# Antibody mutations at the interface with N-acetylglutamate synthase

The target is N-acetylglutamate synthase from Robiginitomaculaceae, possibly a single domain of it. The site comprises a short helix (Asp115–Met119), the tail that follows (Lys120–Pro124) and nearby strands bearing Asn7, Val9 and His28. Structures and binding effects all come from computational prediction, not measurement.

Target: MKLSLDNRVFIPVENSDNGVVSSKTRFHFWQQGIVFYADYFGGDVREGHIIGQFNDNGHGEMLYHCLTTDRDLKAGKATAKFSENQDGRLVMDLDWQWISGDESQGVSRYEEITDQELMKCPVP

Starting antibody Fv: VH: QVQLQESGPGLVQPSQSLSITCTVSGFSLTRYGVHWVRQSPGKGLEWLGVIAFHGRAIYNAAFISRLSISKDNSKSQVFFKMNSLQTNDTAIYFCVRLTYDDYDTAYWGQGTLVTVSA VL: DVLMTQTPLSLPVSLGDQASISCRSSQTSTNSRSKNDVEWYLQKPGQSPKLLIYKVSNRASGVPDRFSGSGSGTDFTLKISRVEAADLGVYYCFQTFSIPPTFGGGTKLEIK

Predicted complex (target, then binder):
């Protein structure tokens, strides 16, 4: 399946207890070829960035880093699986590990934002 | 400090187009959407649409055939264009940054009166 | 569209009275992440609306604690415990849990 993340926005809907993102966090992706990028912010994230690429099987691999609202610097890596839900919005399932701090692991699920949710943006 | 200010023509003839510019300060259009609301004696307050932070617009279905919202992030300006105005489109038009969560508040422009008259 | 029905349309009071304004929505939110997206605004003559309450019951910054909001499901209430002259004007409820977001018809709070 040919997938494009270009100009798509995701929000977290499930996350492990050791993550820093919340339902207030927005992930704005763009893409050039097999390489994708994102900015993320909101909740405990003041500013975050992702660089990643798609594998031949359509999975993603990425590095991410952020500055938290408490002024901590964090970095991690993840693999991503993409699917569609019943209403045609994208779903992104991450298997992630912090490279910084305690180097803990976790999982999270993200959904493409609905129009109602898109109207409301977190305070940066 | 957050501010929004509408600038528009004031008087429009029936069947003509309306263009209003909302100039914002104190926040980035790359982080917040800007909504448009009008107020008229007959219909009260009506939400018209929003331009989201990433540049996609969402419209009230009643207006979607004649309404276009766009922006220029670098100029901190949002552009509202509505075609085929009729006299019942006479209203005060506002641009608005709605509240989201926490101790936030909403910010409204002062509004611009648009009169549609032959 | 979600219809927001406000009652009363006009509410005459004496200064110092308690005031209560009701807003009923024609349906509830279908999105679990936005169930409480109901706001209250006050508009004074010649001014833009000012936010009083967001998410049913949270006071916006700078709003006195004599204003309180409550409600659930389809029924929402704004109360003013002791009306002051600065509180006179038109009150609107507003839902953002459905597109299009919609306002109530307004309640004019005025002196008897």
């Amino acid at each position: 399946m040919k997938l494009s993340l270009d100009n798509r926005v995701f929000i977290p809907v499930e996350n492990s207890d050791n993550g820093v993102v919340s339902s207030k966090t927005r992930f704005h992706f763009w893409q050039q070829g097999i390489v994708f990028y994102a900015d993320y912010f909101g909740g405990d994230v003041r500013e975050g960035h992702i660089i990643g690429q798609f594998n031949d099987n359509g999975h993603g691999e990425m590095l991410y880093h952020c500055l938290t609202t408490d002024r901590d610097l964090k970095a991690g890596k993840a693999t991503a699986k993409f699917s569609e839900n019943q209403d045609g919005r994208l779903v992104m399932d991450l298997d992630w590990q912090w490279i910084s701090g305690d180097e803990s692991q976790g999982v999270s699920r993200y959904e493409e934002i609905t129009d109602q949710e898109l109207m409301k943006c977190p305070v940066p | 400090q957050v501010q929004l200010q509408e600038s528009g023509p004031g008087l429009v003839q029936p069947s003509q187009s309306l263009s209003i510019t909302c100039t914002v300060s104190g926040f980035s259009l790359t982080r917040y959407g800007v909504h448009w609301v009008r107020q008229s004696p007959g219909k009260g307050l009506e939400w018209l649409g929003v331009i989201a932070f990433h540049g996609r617009a969402i419209y009230n279905a009643a207006f979607i055939s004649r309404l276009s919202i766009s922006k220029d992030n670098s100029k901190s300006q949002v552009f509202f264009k509505m075609n085929s105005l009729q006299t019942n489109d006479t209203a005060i038009y506002f641009c608005v940054r709605l509240t989201y969560d926490d101790y936030d508040t909403a910010y409204w422009g002062q509004g611009t009166l648009v009169t549609v008259s032959a | 569209d979600v219809l927001m029905t406000q009652t009363p349309l006009s509410l005459p009071v004496s200064l110092g009275d308690q005031a209560s304004i009701s807003c009923r929505s024609s349906q509830t939110s279908t999105n679990s992440r936005s169930k409480n997206d109901v706001e209250w605004y006050l508009q004074k003559p010649g001014q833009s609306p000012k936010l009083l309450i967001y998410k049913v019951s949270n006071r916006a910054s700078g709003v006195p604690d004599r204003f309180s909001g409550s409600g659930s499901g389809t029924d929402f209430t704004l109360k003013i415990s002791r009306v002051e002259a600065a509180d006179l004007g038109v009150y609107y409820c507003f839902q953002t849990f459905s597109i299009p977001p919609t306002f109530g018809g307004g309640t004019k709070l005025e002196i008897k």

H: and L: mark heavy- and light-chain residues, numbered sequentially along each chain; unprefixed residues are the target's. Each mutant is made from and compared with the working design, the best so far.

## The tail and the helix edge

H:Arg31→Lys/L:Ser98→Asp changes a CDR-H1 residue resting on Phe41 and a CDR-L3 residue grazing Gln116. The pair is predicted to be neutral and is not kept. H:Lys31 lies against Val123 and Pro124, making a backbone hydrogen bond with Val123, but H:His54 leaves Val9 and His28. Gains and losses may cancel.

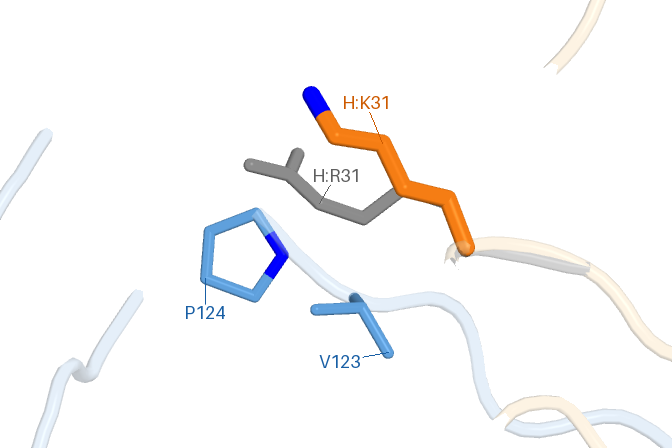
H:Arg31→Lys with Val123 and Pro124, the old binder overlaid on the new pose (old side chain gray, new orange, target blue). The close-ups each come from a single predicted structure, whose polar contacts are dashed; the description keeps to bonds found in a majority of the models.

H:Thr99→Ile/L:Phe97→Trp enlarges CDR3 residues that only brush Lys120 and Gln116, respectively. Predicted binding is essentially unchanged, and the starting design stays. L:Trp97 hydrogen-bonds to Gln116 through its backbone, while H:Ile99 remains peripheral, so the added bulk seems to find little use.

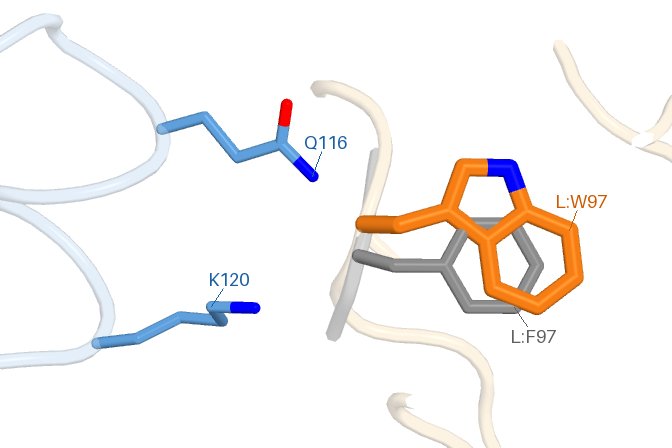
L:Phe97→Trp with Gln116 and Lys120.

## CDR-H2 and the strand surface

In H:Phe53→Trp/L:Phe97→Ser, the first residue lies among Val9, His28, Phe41, Leu118 and Cys121, and the second skims Gln116. The mutant scores level with the working design and is set aside. The indole gives up Leu118 but hydrogen-bonds to the Cys121 backbone, apparently an even trade. L:Ser97 stays marginal.

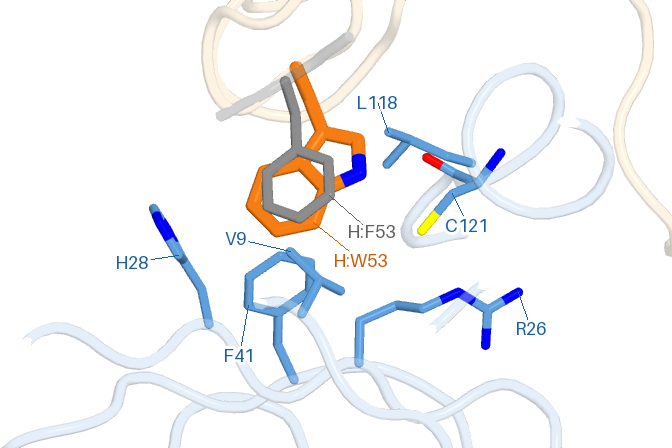
H:Phe53→Trp with Val9, His28, Phe41, Leu118 and Cys121.

H:Phe53→Leu/H:His54→Arg replaces the same phenylalanine and its neighbour, which contacts Asn7, Val9, His28 and Leu118. Predicted binding is weaker, and the pair is dropped. H:Leu53 shifts to Val123 and Pro124, and H:Arg54 hardly reaches His28 and Asp39. Uncovering the largely nonpolar patch around Val9 and Leu118 is the likely cost.

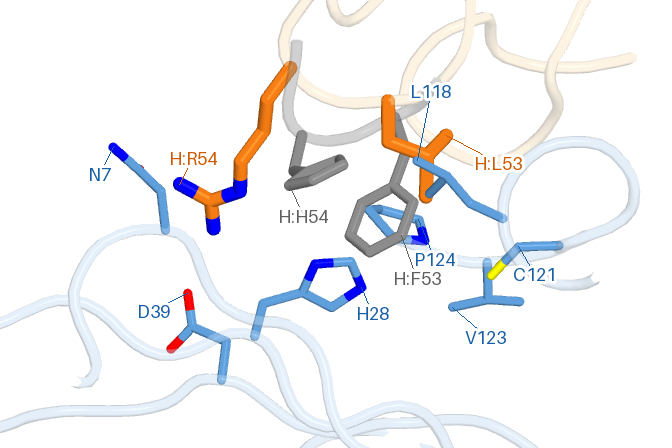
H:Phe53→Leu/H:His54→Arg with Asn7, His28, Asp39, Leu118, Val123 and Pro124.

H:Arg31→Pro/H:His54→Asn alters the arginine on Phe41 and the histidine beside Asn7. This mutant is predicted to bind more tightly and becomes the working design. H:Asn54 hydrogen-bonds to Asn7, with the backbone of each taking part, plausibly because a compact amide fits close to the strand. H:Pro31 sits on Val123 and bonds to its backbone. H:Lys31 made that bond without a net gain, which hints at a role for H:Asn54, though neither mutation is tested alone.

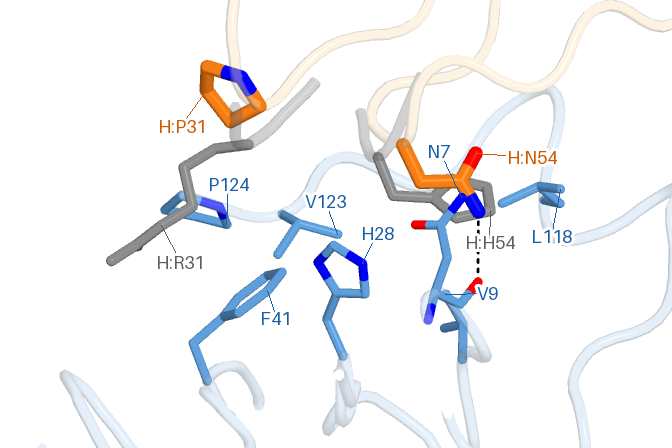
H:Arg31→Pro/H:His54→Asn with Asn7, Val9, His28, Phe41, Val123 and Pro124.

## The helix and Lys120

H:Arg56→Lys/L:Glu39→Tyr changes the salt-bridge partners of Asp115 and Lys120, respectively; the arginine also touches Leu118. The predicted effect is neutral, so the working design stands. H:Lys56 preserves both contacts, whereas L:Tyr39 makes no lasting one. The L:Glu39 salt bridge therefore appears dispensable here.

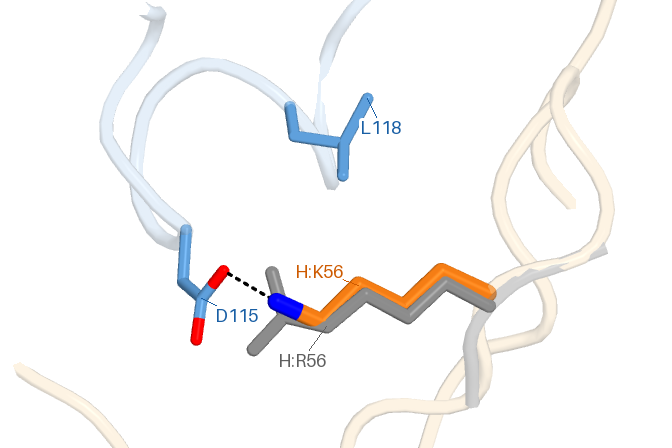
H:Arg56→Lys with Asp115 and Leu118.

L:Phe97→Ser/L:Pro101→Arg replaces the ring near Gln116 and a proline resting on Met119. The mutant scores below the working design and is discarded. L:Arg101 makes only glancing contact with Met119 and Lys120, L:Thr96 releases Lys120, and H:Asn54 loses its bond to the Asn7 backbone. Since L:Ser97 was tolerated earlier, a long cation beside Lys120 is the likelier cause.

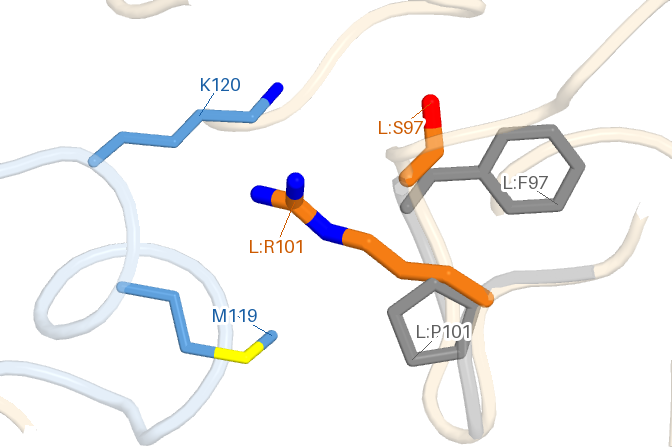
L:Phe97→Ser/L:Pro101→Arg with Met119 and Lys120.

## CDR-L1, CDR-H2 and their neighbours

H:Asn54→His/L:Arg33→Ser changes the partner of Asn7 and an arginine that touches Ile11 and pairs with Glu111 and Glu117, close to Arg89. The combination is predicted to be deleterious and is not retained. H:His54 recovers its original packing without the Asn7 hydrogen bonds, and L:Ser33 has no stable contact. Either loss could be responsible.

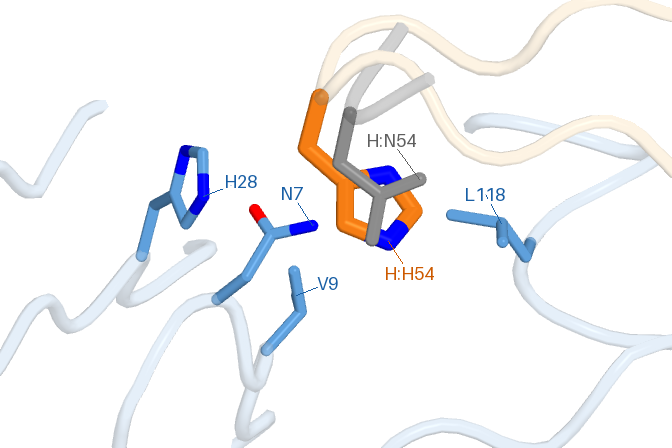
H:Asn54→His with Asn7, Val9, His28 and Leu118.

H:Phe53→Trp/L:Asn31→Arg enlarges the ring on Val9, His28 and Leu118 and replaces a residue hydrogen-bonded to Thr114. Predicted binding is much weaker, and the mutant is rejected. L:Arg31 pairs with Glu111 but approaches the like-charged Arg89. H:Trp53 bonds to the Cys121 backbone while leaving Val9 and His28, and H:Asn54 loses its Asn7 bonds. Tryptophan was tolerated beside H:His54, so the penalty may reflect its new neighbour, the added charge or both.

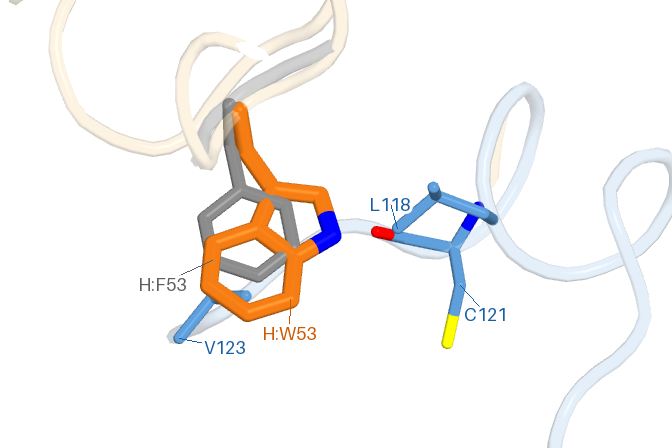
H:Phe53→Trp with Leu118, Cys121 and Val123, the old binder overlaid on the new pose.

H:Ile58→His/L:Ser98→Lys alters a residue lying against Asp115 and the serine at the edge of Gln116. It scores far below the working design and is not adopted. Both new residues keep similar contacts, so local interactions do not explain the drop. Farther away, however, H:Asn54 detaches from Asn7, suggesting a shift of CDR-H2.

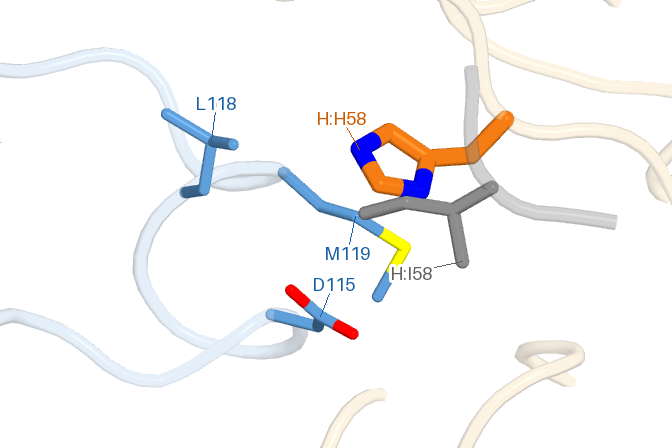
H:Ile58→His with Asp115, Leu118 and Met119.

## Around Met119

L:Lys35→Tyr/L:Pro101→Ala changes a CDR-L1 lysine with no persistent target contact and the proline on Met119. Predicted binding is stronger, and both mutations are carried forward. Neither new residue engages the target steadily. Instead, framework H:Trp47 meets Met119, and H:Asn54 and H:Ile58 meet Leu118. Alanine may let the helix settle against the heavy chain. H:Trp47 also reached Met119 with L:Arg101, so that contact alone is insufficient, and L:Tyr35 may contribute indirectly.

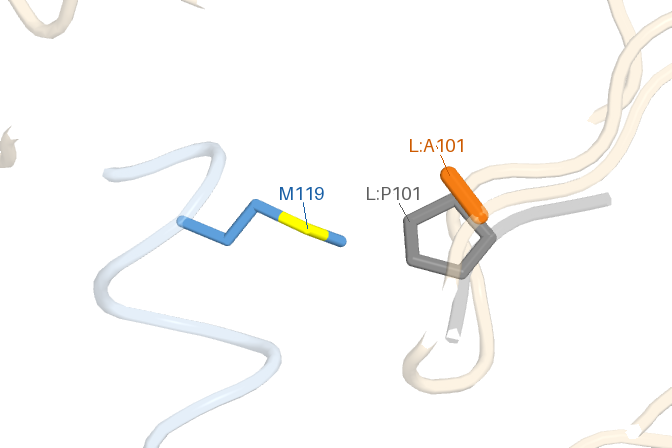
L:Pro101→Ala with Met119.

H:Pro31→Arg/L:Ile99→Thr replaces the proline, now on Pro124 with its backbone bonded to Arg26, and an isoleucine covering Asp115, Gln116 and Met119. The mutant is predicted to bind more weakly and is dropped. H:Arg31 returns to Phe41, the smaller, polar L:Thr99 scarcely reaches the helix, and H:Asn54 loosens from Asn7. Lost packing on the tail and on the helix could both matter.

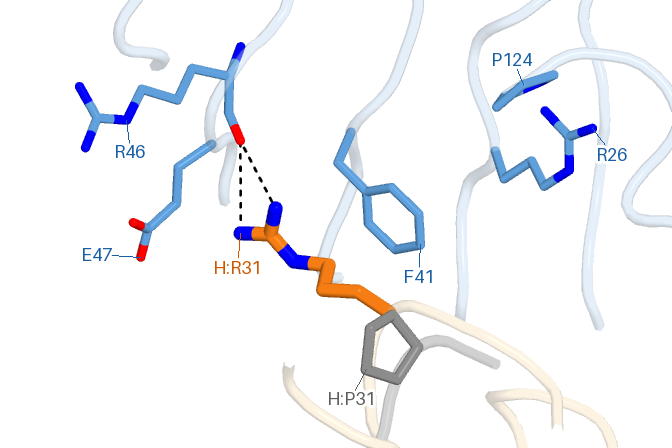
H:Pro31→Arg with Arg26, Phe41 and Pro124.

## The heavy-chain face

H:Tyr32→Phe/H:Ile58→Leu changes a tyrosine now without steady contact and the isoleucine spanning Asp115, Leu118 and Met119. The pair is predicted to be neutral and is not kept. H:Phe32 stays clear of the target, and H:Leu58 retains Asp115 and Met119. A similar aliphatic side chain seems to serve equally well.

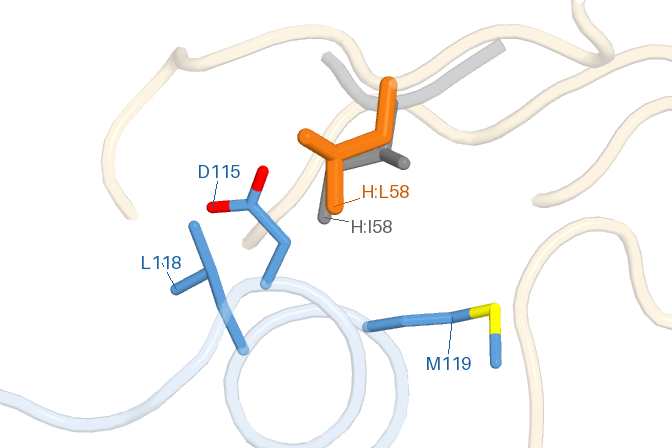
H:Ile58→Leu with Asp115, Leu118 and Met119.

H:Pro31→Tyr/H:Asn54→Tyr places aromatic rings at the positions contacting Arg26 and Pro124, and Asn7, Val9, His28 and Leu118, respectively. It scores below the working design, which is retained. H:Tyr31 turns to Phe41, H:Tyr54 keeps the other contacts but loses Asn7, and H:Phe53 leaves His28 and Leu118. The larger side chains probably disturb the fit of CDR-H2.

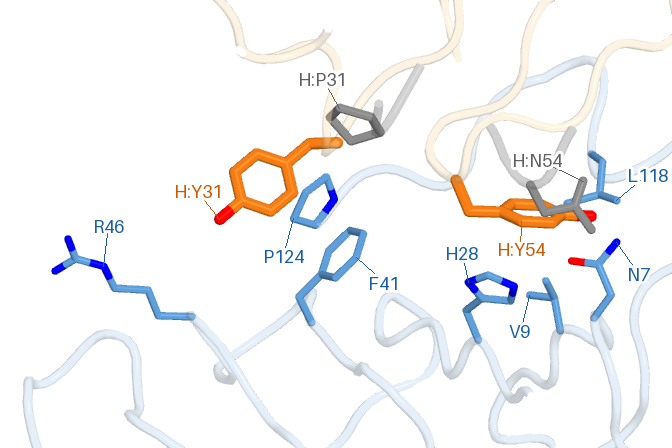
H:Pro31→Tyr/H:Asn54→Tyr with Asn7, Val9, His28, Phe41, Leu118 and Pro124.

## The resulting interface

The best design carries H:Arg31→Pro/H:His54→Asn/L:Lys35→Tyr/L:Pro101→Ala. It is predicted to bind much more tightly than the starting design, with moderate confidence in the modelled interface.

Final Fv: VH: QVQLQESGPGLVQPSQSLSITCTVSGFSLTPYGVHWVRQSPGKGLEWLGVIAFNGRAIYNAAFISRLSISKDNSKSQVFFKMNSLQTNDTAIYFCVRLTYDDYDTAYWGQGTLVTVSA VL: DVLMTQTPLSLPVSLGDQASISCRSSQTSTNSRSYNDVEWYLQKPGQSPKLLIYKVSNRASGVPDRFSGSGSGTDFTLKISRVEAADLGVYYCFQTFSIPATFGGGTKLEIK

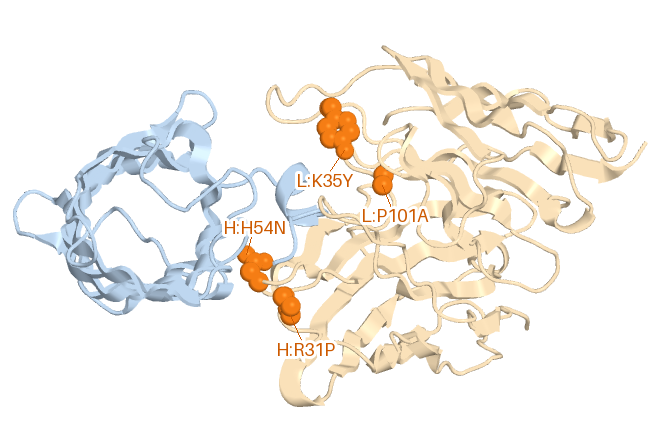
The final complex, with the target pale blue, the binder pale orange and side chains differing from the start as orange spheres.

The predictions favor an aromatic residue at H:53 covering Val9, His28 and Leu118, beside an asparagine at H:54 that hydrogen-bonds to Asn7. Every mutant that lost any of this bonding scores below its parent. They also favor proline at H:31 near the tail, aliphatic residues at H:58 and L:99 against the helix, and a small residue at L:101, with H:Trp47 on Met119. Positive charge at H:56 and L:33 complements Asp115 and the Glu111/Glu117 pair. H:His35 on Met119 and H:Tyr100 along the tail also carry the interface but are untested.

The predictions disfavor bulky residues at H:54, leucine at H:53, histidine at H:58, and added positive charge at L:31, L:98 or L:101. Because all mutations come in pairs, these preferences for individual positions remain inferences.